# Side-chain swaps in a nanobody against an AlpA family regulator

The target is an AlpA family transcriptional regulator from Rhodobacterales.

Target sequence: MKQIADERLLTRKEVEEAFGLSKRFLELAAVNGGGPIMIKIGRSVRYRASDIRSWIDDHAVKSTSQLPGLAR

Starting nanobody, numbered sequentially like the target: EVQLLESGGGEVQPGGSLRLSCAASGSTGTFIISSWYRQAPGKQREWVSTITVFGGTNYAESVKGRFTISRDNAKNTLYLQMSSLRAEDTAVYYCARAKIFDPDWDEFFDYWGQGTLVTVKP

Backbone model:
């Protein structure tokens, strides 16, 4: 697995491309809260790679445990 | 097109062990979220375990300490090591994997396997 430097700042598009965390989710979380730590630079939003990694490990596991179990 | 195929199921005595595999075929890519589910006869499918591409894991309370989820990125294969098996672990086990994670989606797994049967004799 290729590593992205922990301190590298990523756009929402780059987060989705590098880590698979949805750009749509990041946009909504910027308004509603509940997402990874944002770094605001003027009107721009960035994400530190290490903060994204930690967020995914903390939240993706909890979310999958709550999915419906019924097969169709 | 990606297809998931589970294997490694079978009959086992109580206290025994099995290792399930979920091989991905077709076009490759990184799966950010991978999970195992199981469905016992007459019951709803239930979540068993999840692993992220970064190694975060979680387990249903009923299997903690007995089951271990892992993966091999080079082979695109997901594993479930099952130990100290009990009759209540009898079920068809399914793997589910996703390439994009959106925690607001109700169904975000892109791919599901067909299942492999695990039977623990009473």
């Amino acid at each position: 697995m290729k590593q992205i430097a922990d301190e590298r700042l990523l756009t929402r598009k780059e987060v989705e491309e590098a880590f698979g965390l949805s750009k749509r989710f990041l946009e909504l979380a910027a308004v509603n809260g509940g997402g990874p730590i944002m770094i605001k630079i003027g009107r721009s939003v960035r994400y530190r790679a290490s903060d994204i990694r930690s967020w995914i490990d903390d939240h993706a596991v909890k979310s999958t445990s709550q999915l419906p179990g019924l097969a169709r | 097109e990606v297809q998931l195929l589970e294997s490694g199921g079978g009959e086992v005595q109580p206290g025994g062990s099995l290792r399930l595999s979920c091989a991905a075929s077709g076009s490759t890519g990184t799966f950010i979220i991978s999970s195992w589910y199981r469905q016992a006869p007459g019951k709803q499918r239930e979540w068993v375990s999840t692993i992220t591409v970064f190694g975060g894991t979680n387990y249903a309370e009923s299997v903690k300490g007995r089951f271990t989820i892992s993966r091999d990125n080079a082979k695109n294969t997901l594993y479930l090591q099952m130990s100290s098996l009990r009759a209540e672990d009898t079920a068809v086990y399914y793997c589910a994997r996703a390439k994009i994670f959106d925690p607001d989606w109700d169904e975000f797994f892109d791919y599901w396997g067909q299942g492999t049967l695990v039977t623990v004799k009473p």

All structures and binding outcomes here are computed predictions, with nothing measured in the laboratory.

1. Q: The starting nanobody, the first parent sequence, has no reliable placement on the target, so its contacts are unknown. Does Phe101Ile, in its CDR3 loop, help?

A: No, it ranks worse. The variant is not reliably placed either, so contacts cannot explain why losing the ring hurts.

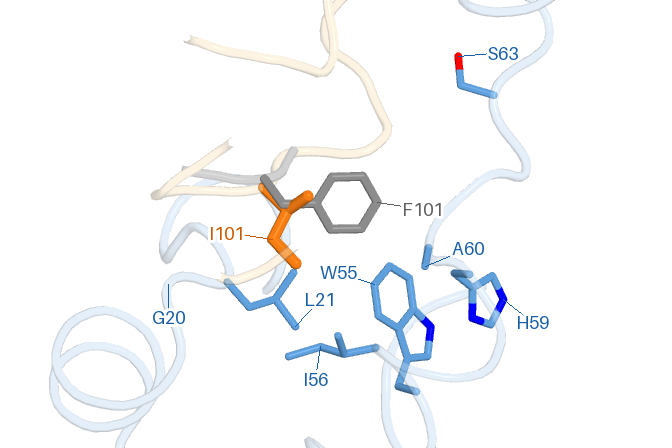
Phe101Ile near target Gly20, Trp55, His59 and Ala60, with the old side chain gray, the new one orange and target residues blue. These views use one predicted model apiece and draw its polar contacts as dashes; the text counts only contacts that most of the models share.

2. Q: What happens with Phe109Leu, which trades another CDR3 ring for a smaller hydrophobic side chain?

A: Predicted binding is reduced. The nanobody's position stays uncertain, leaving the cause open.

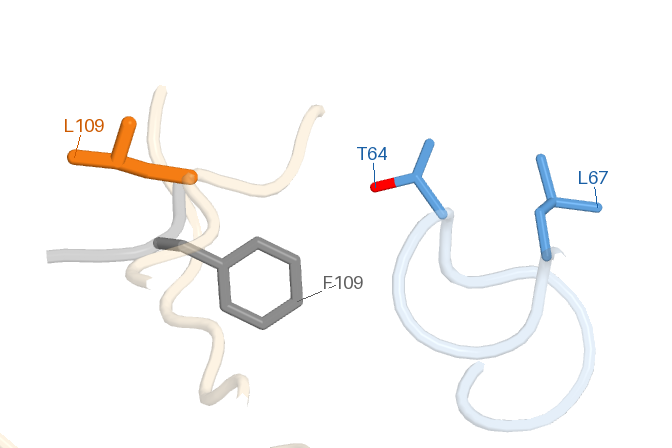
Phe109Leu beside target Thr64 and Leu67.

3. Q: Ile32Asn makes a CDR1 position polar, while Pro103Val frees the CDR3 backbone. How does the pair fare?

A: It is inferior by the score. There are no trustworthy contacts to inspect, and neither swap can be blamed alone.

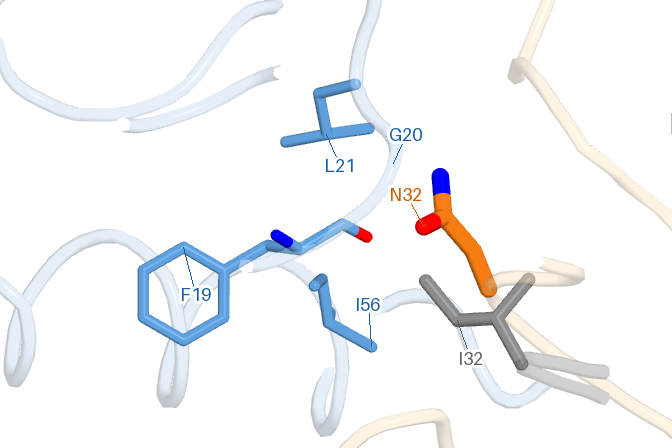
Ile32Asn with target Phe19, Gly20, Leu21 and Ile56.

4. Q: Does a large aromatic side chain, through Ile32Tyr, suit that CDR1 position?

A: This variant ranks worse. Bulk may be unwelcome here, though no dependable model of the complex supports that guess.

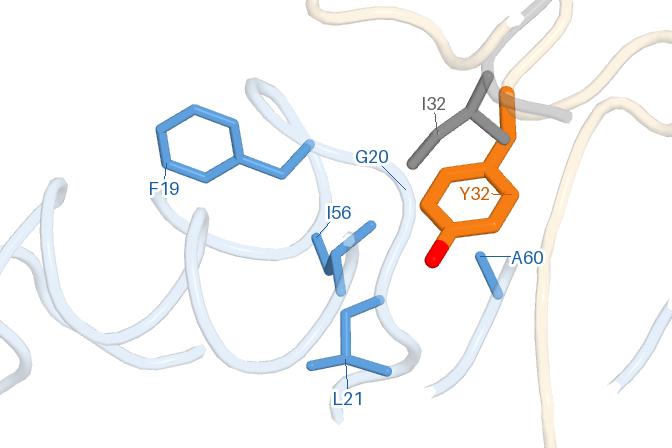
Ile32Tyr among target Phe19, Leu21, Ile56 and Ala60.

5. Q: How does Phe101Val, which puts a short branched side chain in CDR3, compare with the parent sequence?

A: It is predicted to destabilize the complex. Contacts remain unresolved, but two aliphatic replacements have now lost to phenylalanine, suggesting that the ring matters.

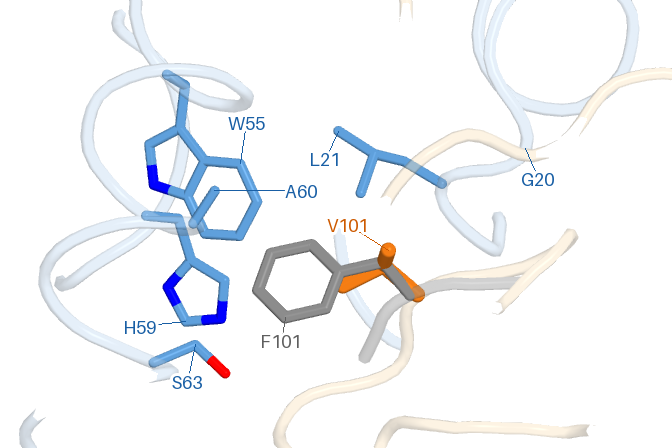
Phe101Val near target Gly20, Trp55, His59 and Ala60.

6. Q: This round combines Thr57Ala, removing a CDR2 hydroxyl, with Pro103Val in CDR3. What follows?

A: Predicted binding is reduced, and the placement is still unclear. Both losing pairs share Pro103Val, which casts suspicion on it without isolating its effect.

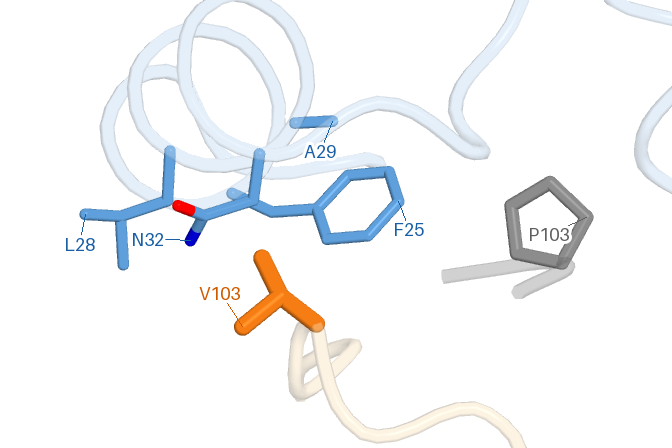
Pro103Val near target Phe25, Leu28, Ala29 and Asn32, with the old binder laid onto the new pose.

7. Q: Phe108Pro replaces a CDR3 aromatic residue, whose partners are unknown, with one that restricts the backbone. How does it rank?

A: It ranks better and becomes the parent sequence. The nanobody now has a credible placement, with its Pro108 against target Leu67. Proline may hold the loop in a shape that suits the target.

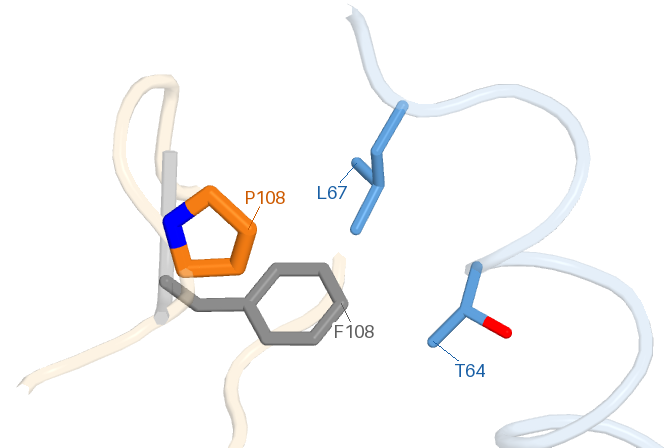
Phe108Pro beside target Thr64 and Leu67.

8. Q: In this parent sequence, Pro103 rests on target Phe25 and Trp55, both in helices. What does Pro103Leu do?

A: Predicted binding is sharply reduced, and the placement becomes unreliable. Leucine is also hydrophobic, so proline's compact shape or backbone constraint is probably what counts.

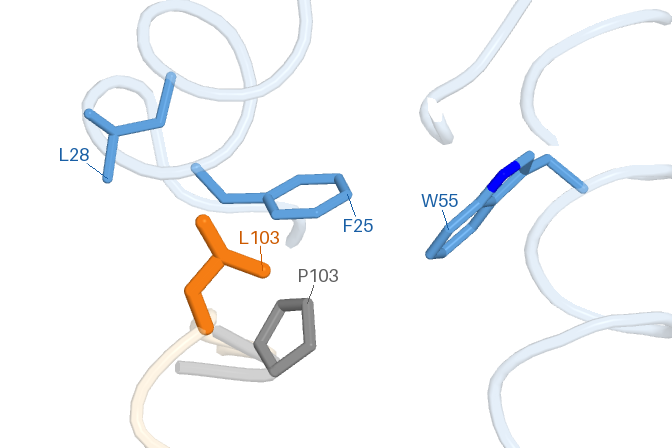
Pro103Leu with target Phe25, Leu28 and Trp55.

9. Q: Thr52 in CDR2 touches target Ile56 and hydrogen-bonds to target Asp57. What is the effect of Thr52Phe?

A: The variant ranks far worse, with no dependable binding geometry. Phenylalanine lacks the hydroxyl for that bond and may be too large to fit against the target helix.

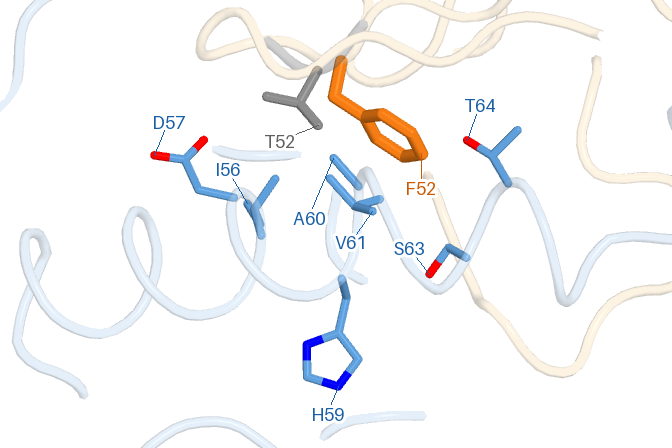
Thr52Phe near target Ile56, Asp57, Ala60 and Val61.

10. Q: Phe54 in CDR2 contacts target Phe19, Arg53 and Ile56. Phe101 in CDR3 lies against target Trp55 and Ala60, and makes backbone-to-backbone hydrogen bonds with target Gly20 and Ser22. How do Phe54Tyr and Phe101Tyr fare together?

A: They are predicted to destabilize the complex greatly, and no contacts can be assigned. Burying an added hydroxyl may be costly at either site or both.

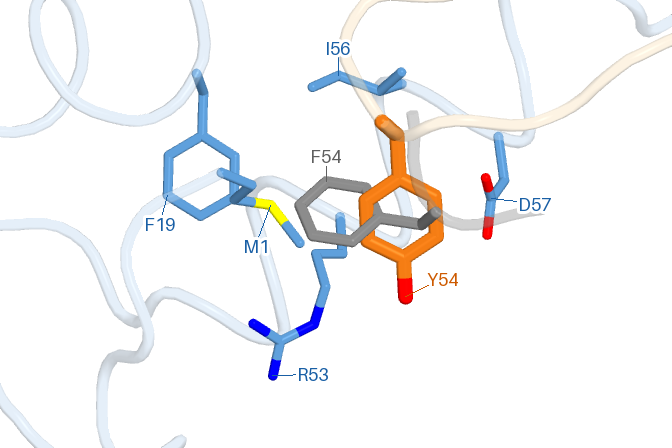
Phe54Tyr near target Phe19, Arg53, Ile56 and Asp57.

11. Q: Gly56 in CDR2 hydrogen-bonds to target Asp57 through its backbone. Does adding a side chain with Gly56Asn matter?

A: Predicted binding is essentially unchanged, so the parent sequence keeps glycine. The asparagine touches and hydrogen-bonds to target Asp57, while framework Tyr37 gains a bond to the backbone of target Thr64. Extra contacts need not bring a net gain.

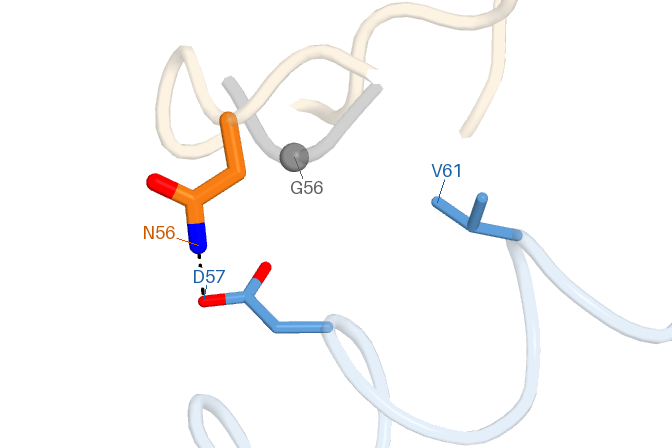
Gly56Asn beside target Asp57 and Val61.

12. Q: What about Pro103Ile, offering a branched side chain where the nanobody's proline meets target Phe25 and Trp55?

A: It is far inferior by the score and cannot be placed with confidence. As with leucine, hydrophobic bulk seems a poor substitute for proline's ring.

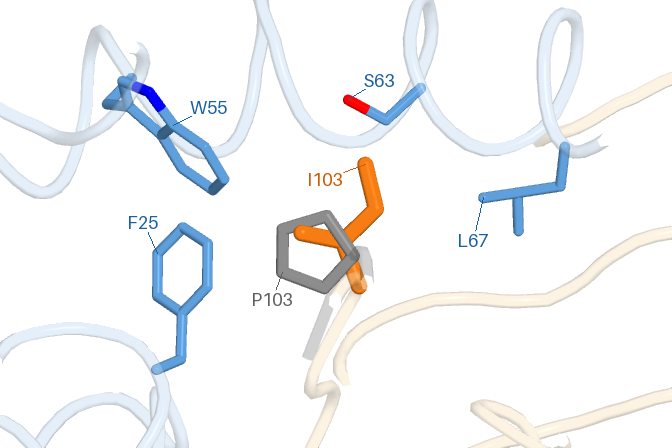
Pro103Ile with target Phe25, Trp55, Ser63 and Leu67.

13. Q: Ile32 in CDR1 sits against target Phe19, Gly20, Leu21 and Ile56. What comes of trimming one carbon with Ile32Val?

A: Predicted binding is improved, and the swap is carried forward. Valine keeps these partners except Leu21. Elsewhere, nanobody Ile33 meets target Ala60, nanobody Gln44 reaches target Arg72, and nanobody Tyr37 hydrogen-bonds to the backbone of target Thr64. A small nonpolar residue may allow closer seating, consistent with the earlier losses involving tyrosine and asparagine.

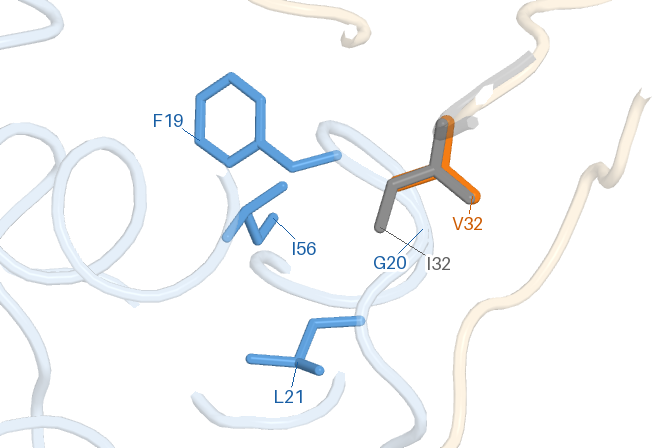
Ile32Val with target Phe19, Gly20, Leu21 and Ile56.

14. Q: Nanobody Phe101 now touches target Trp55, His59, Ala60 and Ser63 while keeping its backbone bonds. How does Phe101Ile behave in this parent sequence?

A: It ranks far worse, and the binding geometry becomes uncertain. Isoleucine could make the same backbone bonds, so the likely cost is losing the broad ring against the target helix.

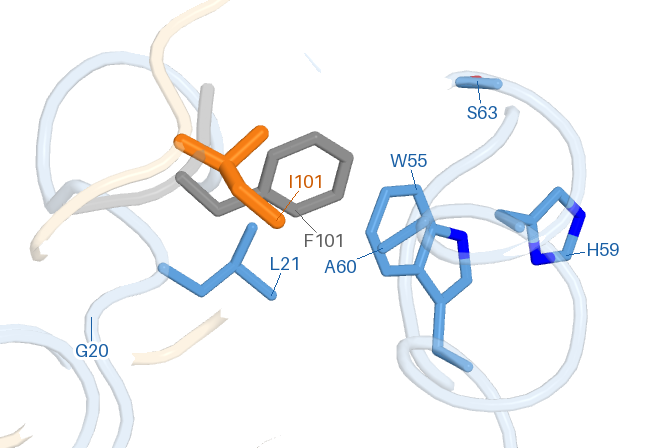
Phe101Ile near target Trp55, His59, Ala60 and Ser63.

15. Q: Nanobody Phe54 contacts target Phe19, Ile52, Arg53 and Ile56. Asp102 in CDR3 hydrogen-bonds to target Ser22 and forms a salt bridge with target Arg24. What do Phe54Pro and Asp102Glu do together?

A: Predicted binding is greatly reduced, leaving no reliable placement. Proline removes aromatic surface, and glutamate moves the charge farther out. Either change could be responsible.

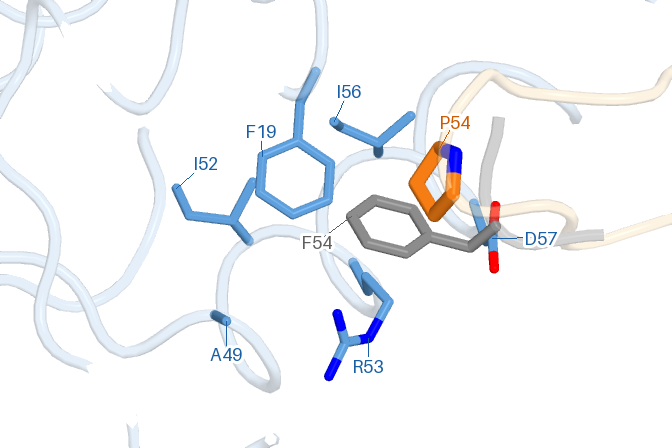
Phe54Pro among target Phe19, Ile52, Arg53 and Ile56.

16. Q: Phe109 in CDR3 leans on target Thr64. How does the smaller, polar side chain of Phe109Asn compare?

A: It is predicted to stabilize the complex and joins the parent sequence. Asn109 only grazes target Leu67, but nanobody Glu107 now contacts that leucine, and nanobody Pro108 meets target Ser63 and Thr64. The contact between nanobody Gln44 and target Arg72 disappears. The benefit may come from the neighbors settling differently. Leucine lost here in an earlier parent sequence, so smaller size alone may not suffice.

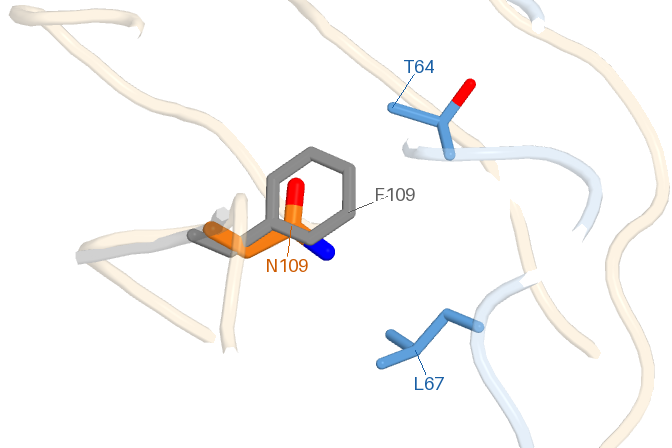
Phe109Asn beside target Thr64 and Leu67.

17. Q: In CDR3, Asp106 has no consistent target partner, and Glu107 touches target Leu67. What happens when Asp106Glu and Glu107Asp exchange their lengths?

A: The pair is superior by the score and is kept. Glu106 reaches target Pro68, while Asp107 still touches target Leu67. Framework Trp47 gains a contact with target Val61, and nanobody Ile100 loses one with target Gly20. With net charge unchanged, reach is a plausible explanation, though neither swap is tested alone.

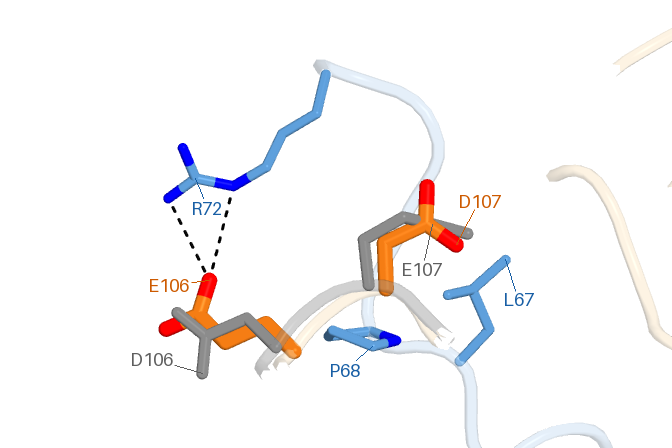
Asp106Glu and Glu107Asp near target Leu67, Pro68 and Arg72.

The best design carries Ile32Val, Asp106Glu, Glu107Asp, Phe108Pro and Phe109Asn. It ranks far better than the start, and its interface is predicted with moderate confidence.

Final sequence: EVQLLESGGGEVQPGGSLRLSCAASGSTGTFVISSWYRQAPGKQREWVSTITVFGGTNYAESVKGRFTISRDNAKNTLYLQMSSLRAEDTAVYYCARAKIFDPDWEDPNDYWGQGTLVTVKP

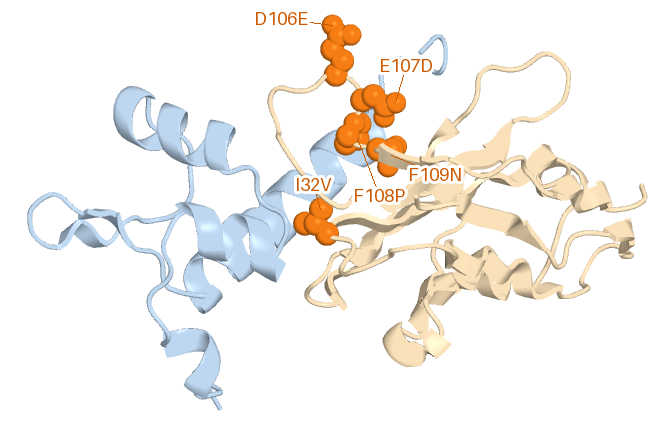
The whole final complex, with the target pale blue, the binder pale orange and side chains that differ from the start as orange spheres.

The predictions favor a binder that covers the target's hydrophobic helical surface with closely fitting side chains. Nanobody Phe54 and the small Val32 meet target Phe19 and Ile56. Nanobody Phe101 lies along target Trp55, His59 and Ala60, and nanobody Pro103 fits against target Phe25 and Trp55.

Polar contacts border this patch in the model. The binder's Thr52 hydrogen-bonds to target Asp57, its Phe101 backbone pairs with target Gly20 and Ser22, and its acidic Asp102 and Asp104 form salt bridges with target Arg24. Along target Ser63 to Pro68, the favored CDR3 has Glu106, Asp107, a rigid Pro108 and a polar Asn109. Framework Tyr37, Arg45, Trp47 and Trp112 also contact this end of the target, although no round varies them.

The predictions argue against bulky rings at binder positions 32 and 52, aliphatic replacements for its Phe101 or Pro103, and changing its Phe54 and Phe101 to tyrosine together. They also disfavor pairing Phe54Pro with Asp102Glu, so even swaps that preserve a ring or a charge call for caution at these central positions.